A phenylalanine sits in the middle of this site on a KilA-N domain-containing protein from Burkholderiales, its oily ring surrounded by charged and polar neighbors. A 64-residue minibinder lays its second helix across the site, with its first and third helices reaching the edges.

The target sequence is: MRSSSPPLITREHNGHVFTFRGDGWFNMTKAAQAFGKDAFEFLRLPSTCEYIDAISKTGKIPELKEASRGRYGGTWAHPKLAVFFARWLDVKFSVWCDAVIEDILKGAAEVVIAKPQESAVFKLPGDCTDDARSAGY

The starting binder is: LPYYSKEEIRRFADADDALGFEMVRILEFKLENGLYDSEEQRREYQQMLKDSEEIVDEIERRRQ

Predicted starting complex, target first:
């Protein structure tokens, strides 16, 4: 995987920590483990395959999941797949998970709107006419 | 988790590369936490992990 991932966000629920991304994607591997289940099992279900196929045919989402190795690896799910997966784990958990994803997406939009550009702090002379945005010199 | 041969693991990963990556994760988790019922099962998990890592290495190389 390339290193262009959004920041990681953690939330606690019923004594377990769950990991999201700033773009609302959800780590299914860790979540399944918290319920004593495996993401492998979910991904093999015919209903999962049908759901993914249906979204791929009607949606404009090029990828619904990404899998990788590493400390924060596993299978990450697009919000639509994440909520479907969370229901497979537990229906009450899926309601919580959906609310967290909504808050993340709303918070990311609010942060982007309110965040000033860093280069303004950097005595940037005449804006973009200097060299590229170097790490300050 | 039943034993799967390397051919079976490859068929999973060919159908969906996430299944290959999840096989590595599940086996790592079980081995790290002693989640096996016998020395024989531990050796099976070790073999499946080796096979799954080779298959996932191939997937990662194709992504490059």
């Amino acid at each position: 995987m390339r290193s262009s991932s959004p920041p990681l966000i953690t939330r606690e629920h019923n004594g377990h920590v769950f990991t999201f991304r700033g773009d609302g994607w959800f780590n299914m591997t860790k979540a399944a483990q918290a319920f004593g289940k495996d993401a492998f099992e979910f991904l093999r279900l015919p209903s999962t395959c049908e759901y993914i196929d249906a979204i791929s045919k009607t949606g404009k989402i090029p990828e619904l999941k990404e899998a990788s190795r590493g400390r924060y690896g596993g299978t990450w799910a697009h919000p639509k797949l994440a909520v479907f997966f969370a229901r497979w784990l537990d229906v009450k958990f899926s309601v919580w998970c959906d609310a967290v994803i909504e808050d993340i997406l709303k918070g990311a939009a609010e942060v982007v709107i309110a965040k000033p550009q860093e280069s303004a702090v950097f005595k940037l002379p005449g804006d973009c006419t200097d060299d590229a945005r170097s790490a300050g010199y | 988790l039943p034993y799967y041969s390397k051919e079976e693991i490859r068929r999973f990963a060919d159908a969906d590369d996430a299944l290959g990556f999840e096989m590595v994760r599940i086996l790592e988790f079980k081995l790290e936490n002693g989640l096996y019922d016998s020395e024989e099962q531990r050796r099976e998990y070790q073999q499946m992990l080796k096979d799954s890592e080779e298959i996932v290495d191939e997937i990662e190389r194709r992504r490059q």

All structures and outcomes here come from computation, and none from experiment. Each candidate makes a substitution in the template, the best design so far, and is compared with it.

The binder's Arg63, in the third helix, hydrogen bonds to the backbone of target Ala67. Does R63I make a weaker binder? Yes, it is predicted to be far weaker. The candidate has no reliable pose, perhaps because an isoleucine side chain cannot donate that hydrogen bond.

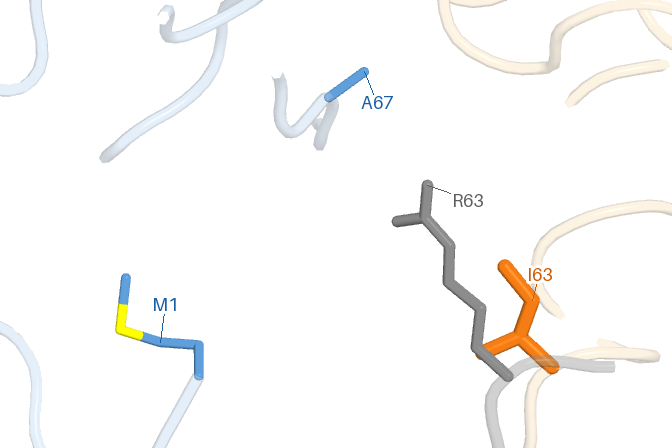
R63I near target Met1 and Ala67, with the old side chain gray, the new one orange and target residues blue. These views use one predicted model apiece and draw its polar contacts as dashes; the description keeps to bonds found in a majority of the models.

Phe21, in the binder's second helix, rests against target Ala67, Ser68 and Arg69. Would F21K help or hurt the interaction? It hurts badly in the prediction, leaving the binder's placement uncertain. Lysine gives up the ring's broad surface and probably brings an unwelcome positive charge toward Arg69.

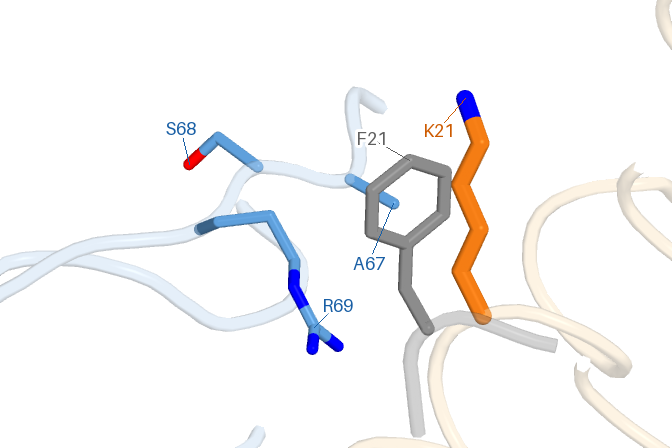
F21K beside target Ala67, Ser68 and Arg69.

On the same helix, Leu19 nestles against target Phe40, the central phenylalanine, along with Leu43 and Arg44. After L19N, how well does the candidate bind? The expectation is much less well than before. No convincing complex emerges, and a polar amide is likely a poor cover for this greasy patch.

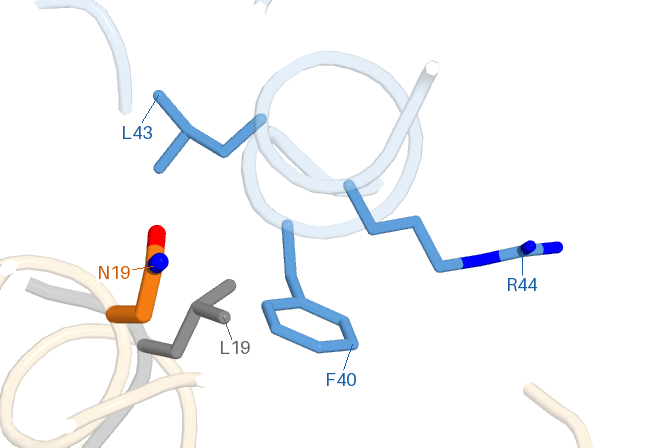
L19N with target Phe40, Leu43 and Arg44.

Asp16, in a binder loop, forms a salt bridge with target Lys65. Might D16I weaken binding? Yes, predicted binding falls sharply. The pose becomes unreliable, plausibly because isoleucine leaves the lysine without its negative partner.

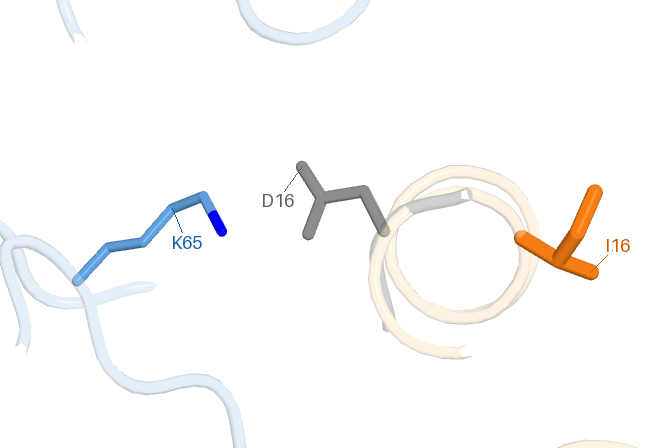
D16I laid onto the template's pose, beside target Lys65.

The binder's Ala18, early in the second helix, also touches target Lys65. Does A18Q help or hurt? It does serious harm to modelled binding. Without a trustworthy pose the cause is unclear, though glutamine may be too long for a space that suits a methyl group.

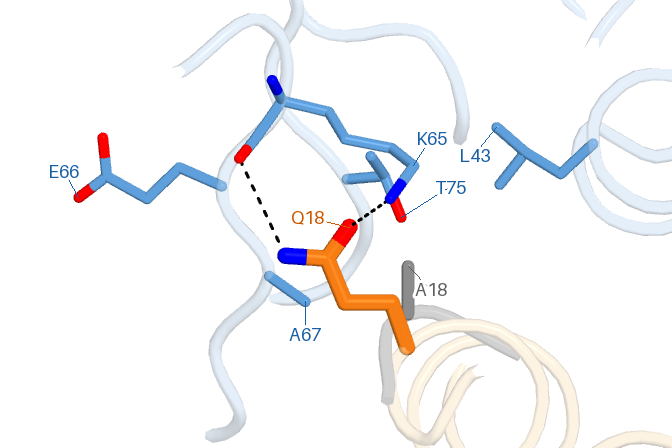
A18Q among target Leu43, Lys65, Glu66, Ala67 and Thr75.

Farther along that helix, Ile26 leans on target Asp38. How well does the binder hold after I26R? Far better than before, the prediction says. Arg26 keeps the contact with Asp38, adds a salt bridge to it and also lies against target Phe40. The gain probably comes from giving an acidic residue a positive partner whose long stem can still pack. This candidate becomes the template.

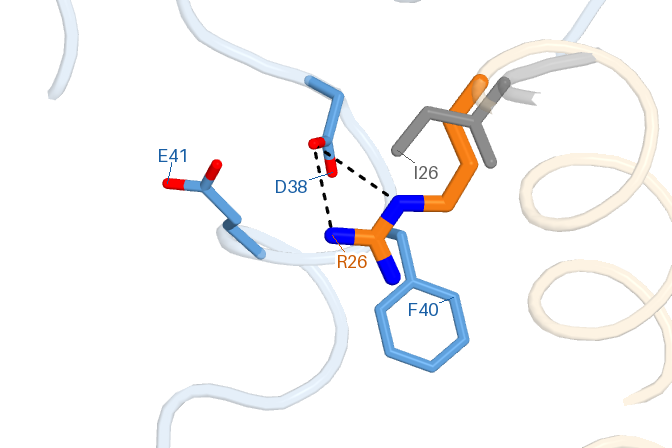
I26R with target Asp38, Phe40 and Glu41.

The new template still sets Leu19 against target Phe40, Leu43 and Arg44. Is it a weaker binder with L19W? Yes, by a wide computed margin, and its placement is doubtful. Tryptophan is hydrophobic but bulky, so together with the asparagine result this suggests that size matters here as well as greasiness.

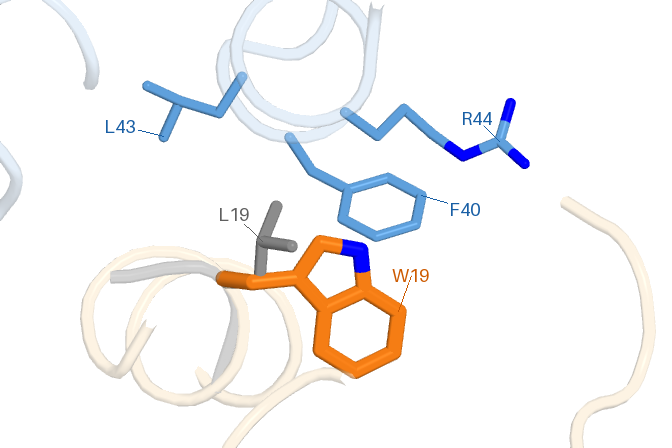
L19W beside target Phe40, Leu43 and Arg44.

Would D16Y, replacing the binder's loop aspartate that pairs with target Lys65, help or hurt? It is predicted to hurt a great deal. No dependable pose results. Tyrosine can form hydrogen bonds, but its neutral, bulky side chain seems no replacement for a compact negative charge.

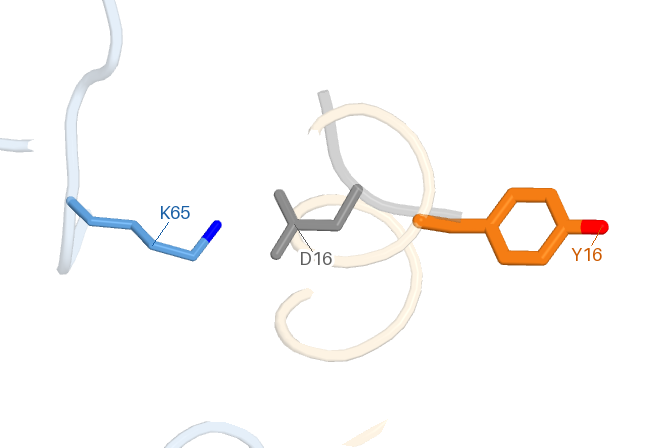
D16Y overlaid on the template's pose, near target Lys65.

Glu22, in the binder's second helix, hydrogen bonds to target Thr29 and Thr75, including the latter's backbone, and presses against Thr29, Ala39 and Phe40. After E22D, how well does the candidate bind? Much less well, according to the prediction, which finds no settled arrangement. Aspartate keeps the charge but is a carbon shorter, so reach probably matters.

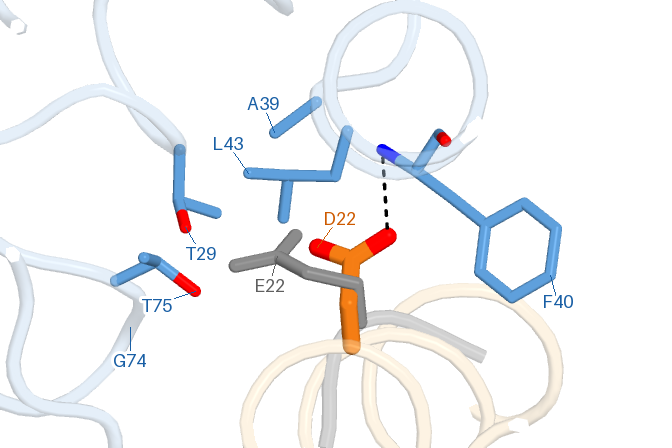
E22D among target Thr29, Ala39, Phe40 and Thr75.

A turn along the binder's helix, Arg25 touches target Thr29 and hydrogen bonds to the backbone of Gly70. Does R25F make a weaker binder? No, it is predicted to be stronger, in fact. Phe25 lies against target Thr29, Arg69 and Gly74, and that packing apparently outweighs losing both the Gly70 bond and binder Glu22's bond to the Thr75 backbone. Removing a positive charge near Arg69 may help too. The template now carries R25F/I26R.

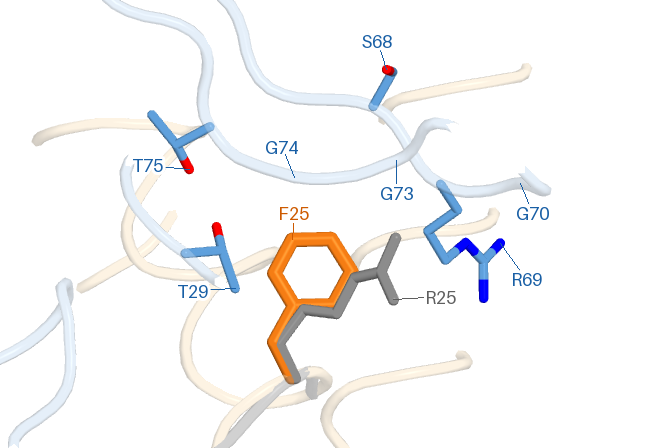
R25F with target Thr29, Arg69, Gly70 and Gly74.

In this template, Glu22 still hydrogen bonds to target Thr29 and Thr75 and touches Ala39 and Phe40. Would E22L help or hurt? It hurts computed binding severely. Leu22 fits against target Ala39, Phe40, Leu43 and Thr75, and binder Arg26 gains a salt bridge with target Glu41. The hydrogen bonds to the threonines are gone, however, and the new contacts seem unable to repay that loss.

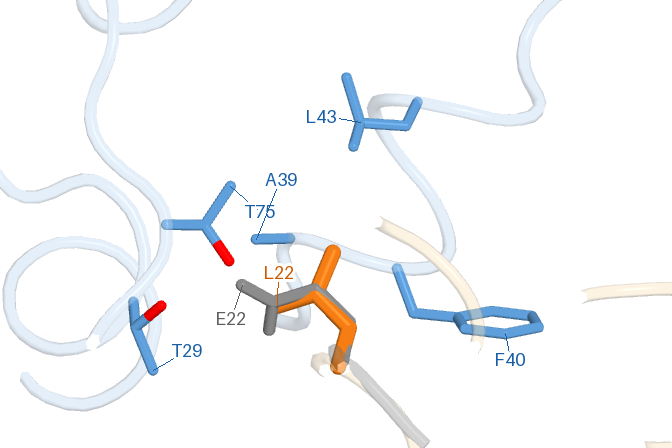
E22L among target Thr29, Ala39, Phe40, Leu43 and Thr75.

Next door in the binder, Met23 rests on target Phe40. How well does the candidate bind after M23V? It is expected to bind about as well as before. Val23 still meets the ring, suggesting that a smaller hydrophobic side chain is enough. The template keeps its methionine.

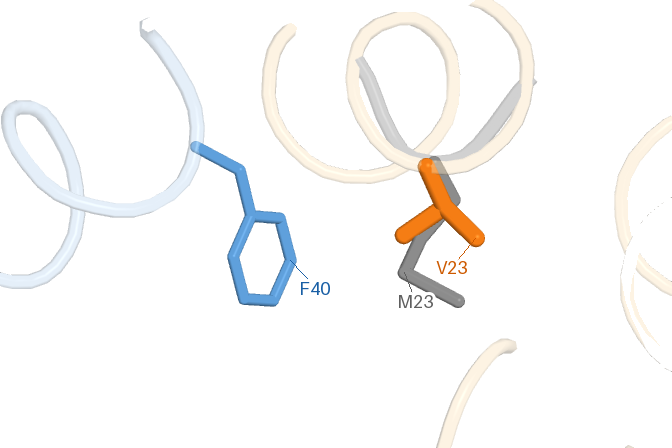
M23V beside target Phe40.

With Phe25 now in the template, does E22D weaken the binder by shortening the glutamate that bonds to target Thr29 and Thr75? Yes, predicted binding is plainly weaker. This time there is a pose to inspect: Asp22 keeps the hydrogen bonds to both threonines and touches target Phe40, but no longer packs against Thr29 or Ala39. Glutamate's extra carbon therefore seems to provide a snugger fit.

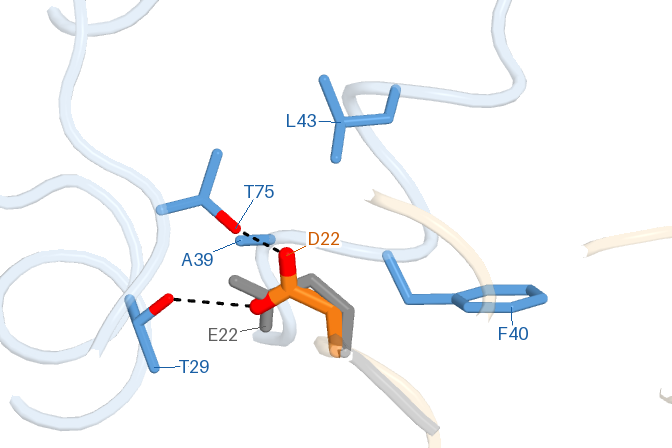
E22D with target Thr29, Ala39, Phe40, Leu43 and Thr75.

From the binder's first helix, Phe12 reaches target Phe40 and Arg44. Would F12W help or hurt? Neither, really, as far as the prediction goes. Trp12 touches the same residues, so there appears to be room for a larger ring but little reward for it. Phe12 stays.

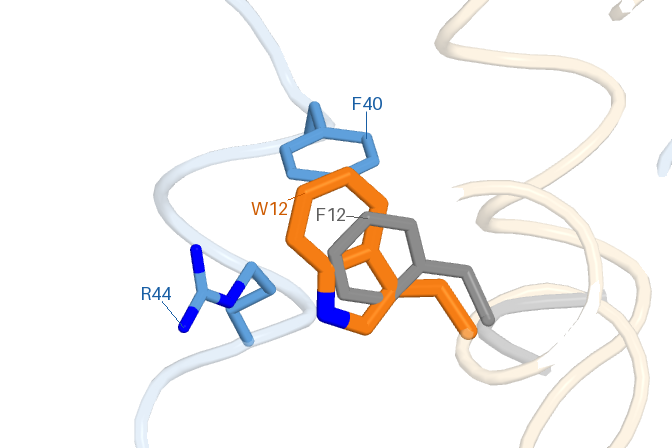
F12W beside target Phe40 and Arg44.

Back in the binder's loop, Asp16 retains its salt bridge to target Lys65. After D16L, how well does the candidate bind? Far less well in the model, with no credible pose. Leucine, isoleucine and tyrosine all remove the negative charge, which points to the salt bridge, although aspartate may also help shape the loop.

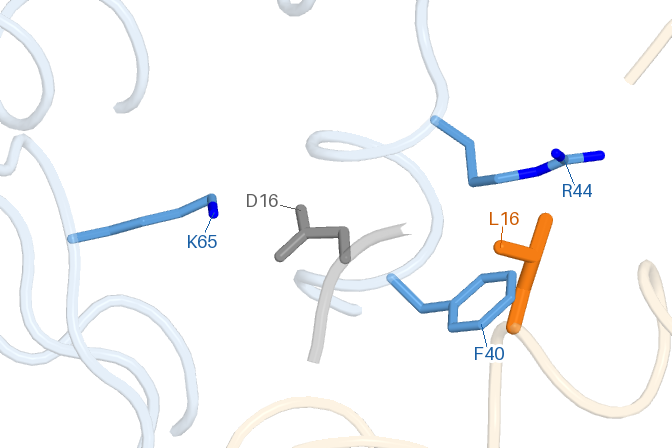
D16L laid onto the template's pose, with target Phe40, Arg44 and Lys65.

E22F puts a ring where the binder's glutamate bonds to target Thr29 and Thr75 and meets Ala39 and Phe40. Is the result a weaker binder? Yes, it is predicted to be much weaker, and it cannot be placed with confidence. The ring cannot make glutamate's hydrogen bonds and may also crowd the site.

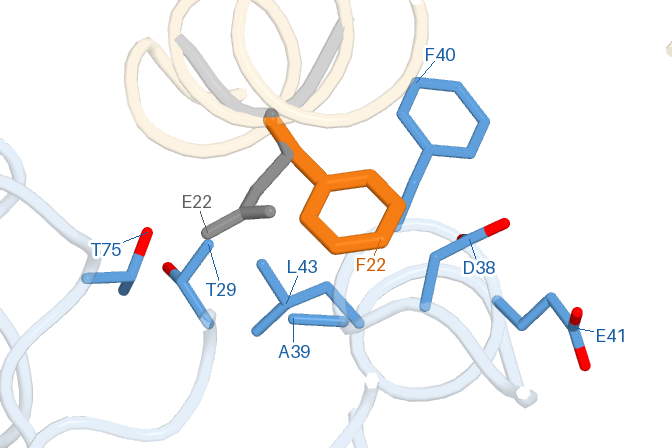
E22F overlaid on the template's pose, among target Thr29, Ala39, Phe40 and Thr75.

The binder's Phe21 still lies along target Ala67, Ser68 and Arg69. Does F21W help or hurt? It hurts the modelled interaction. Trp21 touches Ala67 and Arg69 but loses Ser68. Elsewhere, binder Phe25 and Val56 lose contact with Arg69, and binder Arg63 loses its bond to the Ala67 backbone. The larger ring probably disturbs the fit of its neighbors.

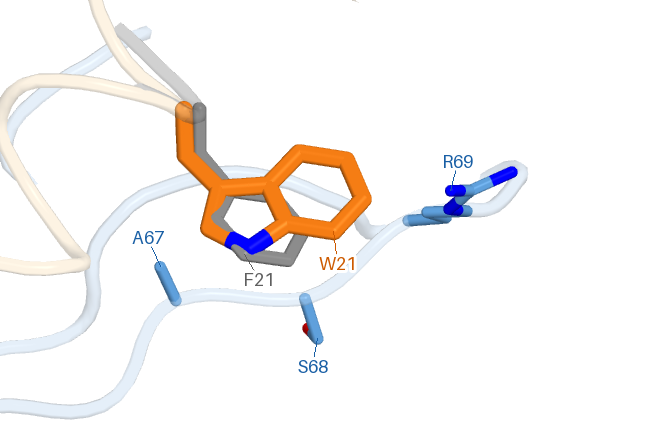
F21W beside target Ala67, Ser68 and Arg69.

The best design overall carries R25F/I26R. It is predicted to bind far better than the starting binder, and its interface is modelled with confidence.

Its sequence is: LPYYSKEEIRRFADADDALGFEMVFRLEFKLENGLYDSEEQRREYQQMLKDSEEIVDEIERRRQ

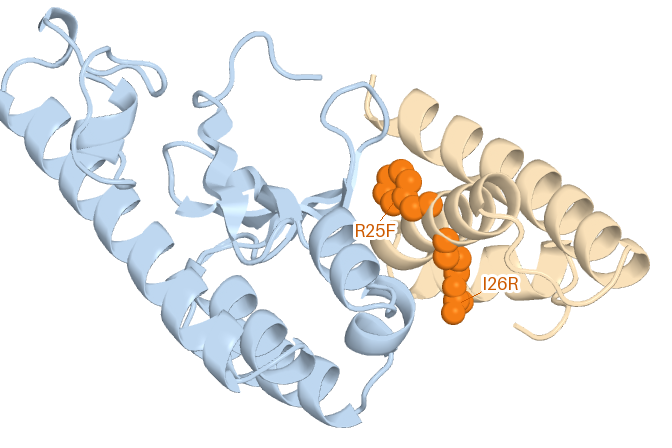
The whole final complex, with the target pale blue, the binder pale orange and the R25F/I26R side chains as orange spheres.

The predictions favor a binder whose second helix covers target Phe40 while satisfying the polar residues around it. On that helix, they prefer a small Ala18, a medium-sized hydrophobic Leu19, and phenylalanines at positions 21 and 25 against the stretch around target Arg69. Binder Glu22 appears to need both its length and its hydrogen bonds to target Thr29 and Thr75, while Arg26 supplies a positive partner for target Asp38.

Outside that helix, they favor binder Asp16 opposite target Lys65, and binder Arg63 at the backbone of target Ala67. The binder's Asp57 and Glu60 pair with target Arg69, and its Phe29 and Val56 add packing, though no substitution tests these positions. There is some latitude beside target Phe40, where binder position 12 accepts tryptophan and position 23 accepts valine.

The binder changes to avoid, on these predictions, are hydrophobic replacements for the charged residues at 16, 22 and 63, a shorter acid at 22, polar replacements such as Gln18, Asn19 and Lys21, and the bulk of tryptophan at 19 or 21.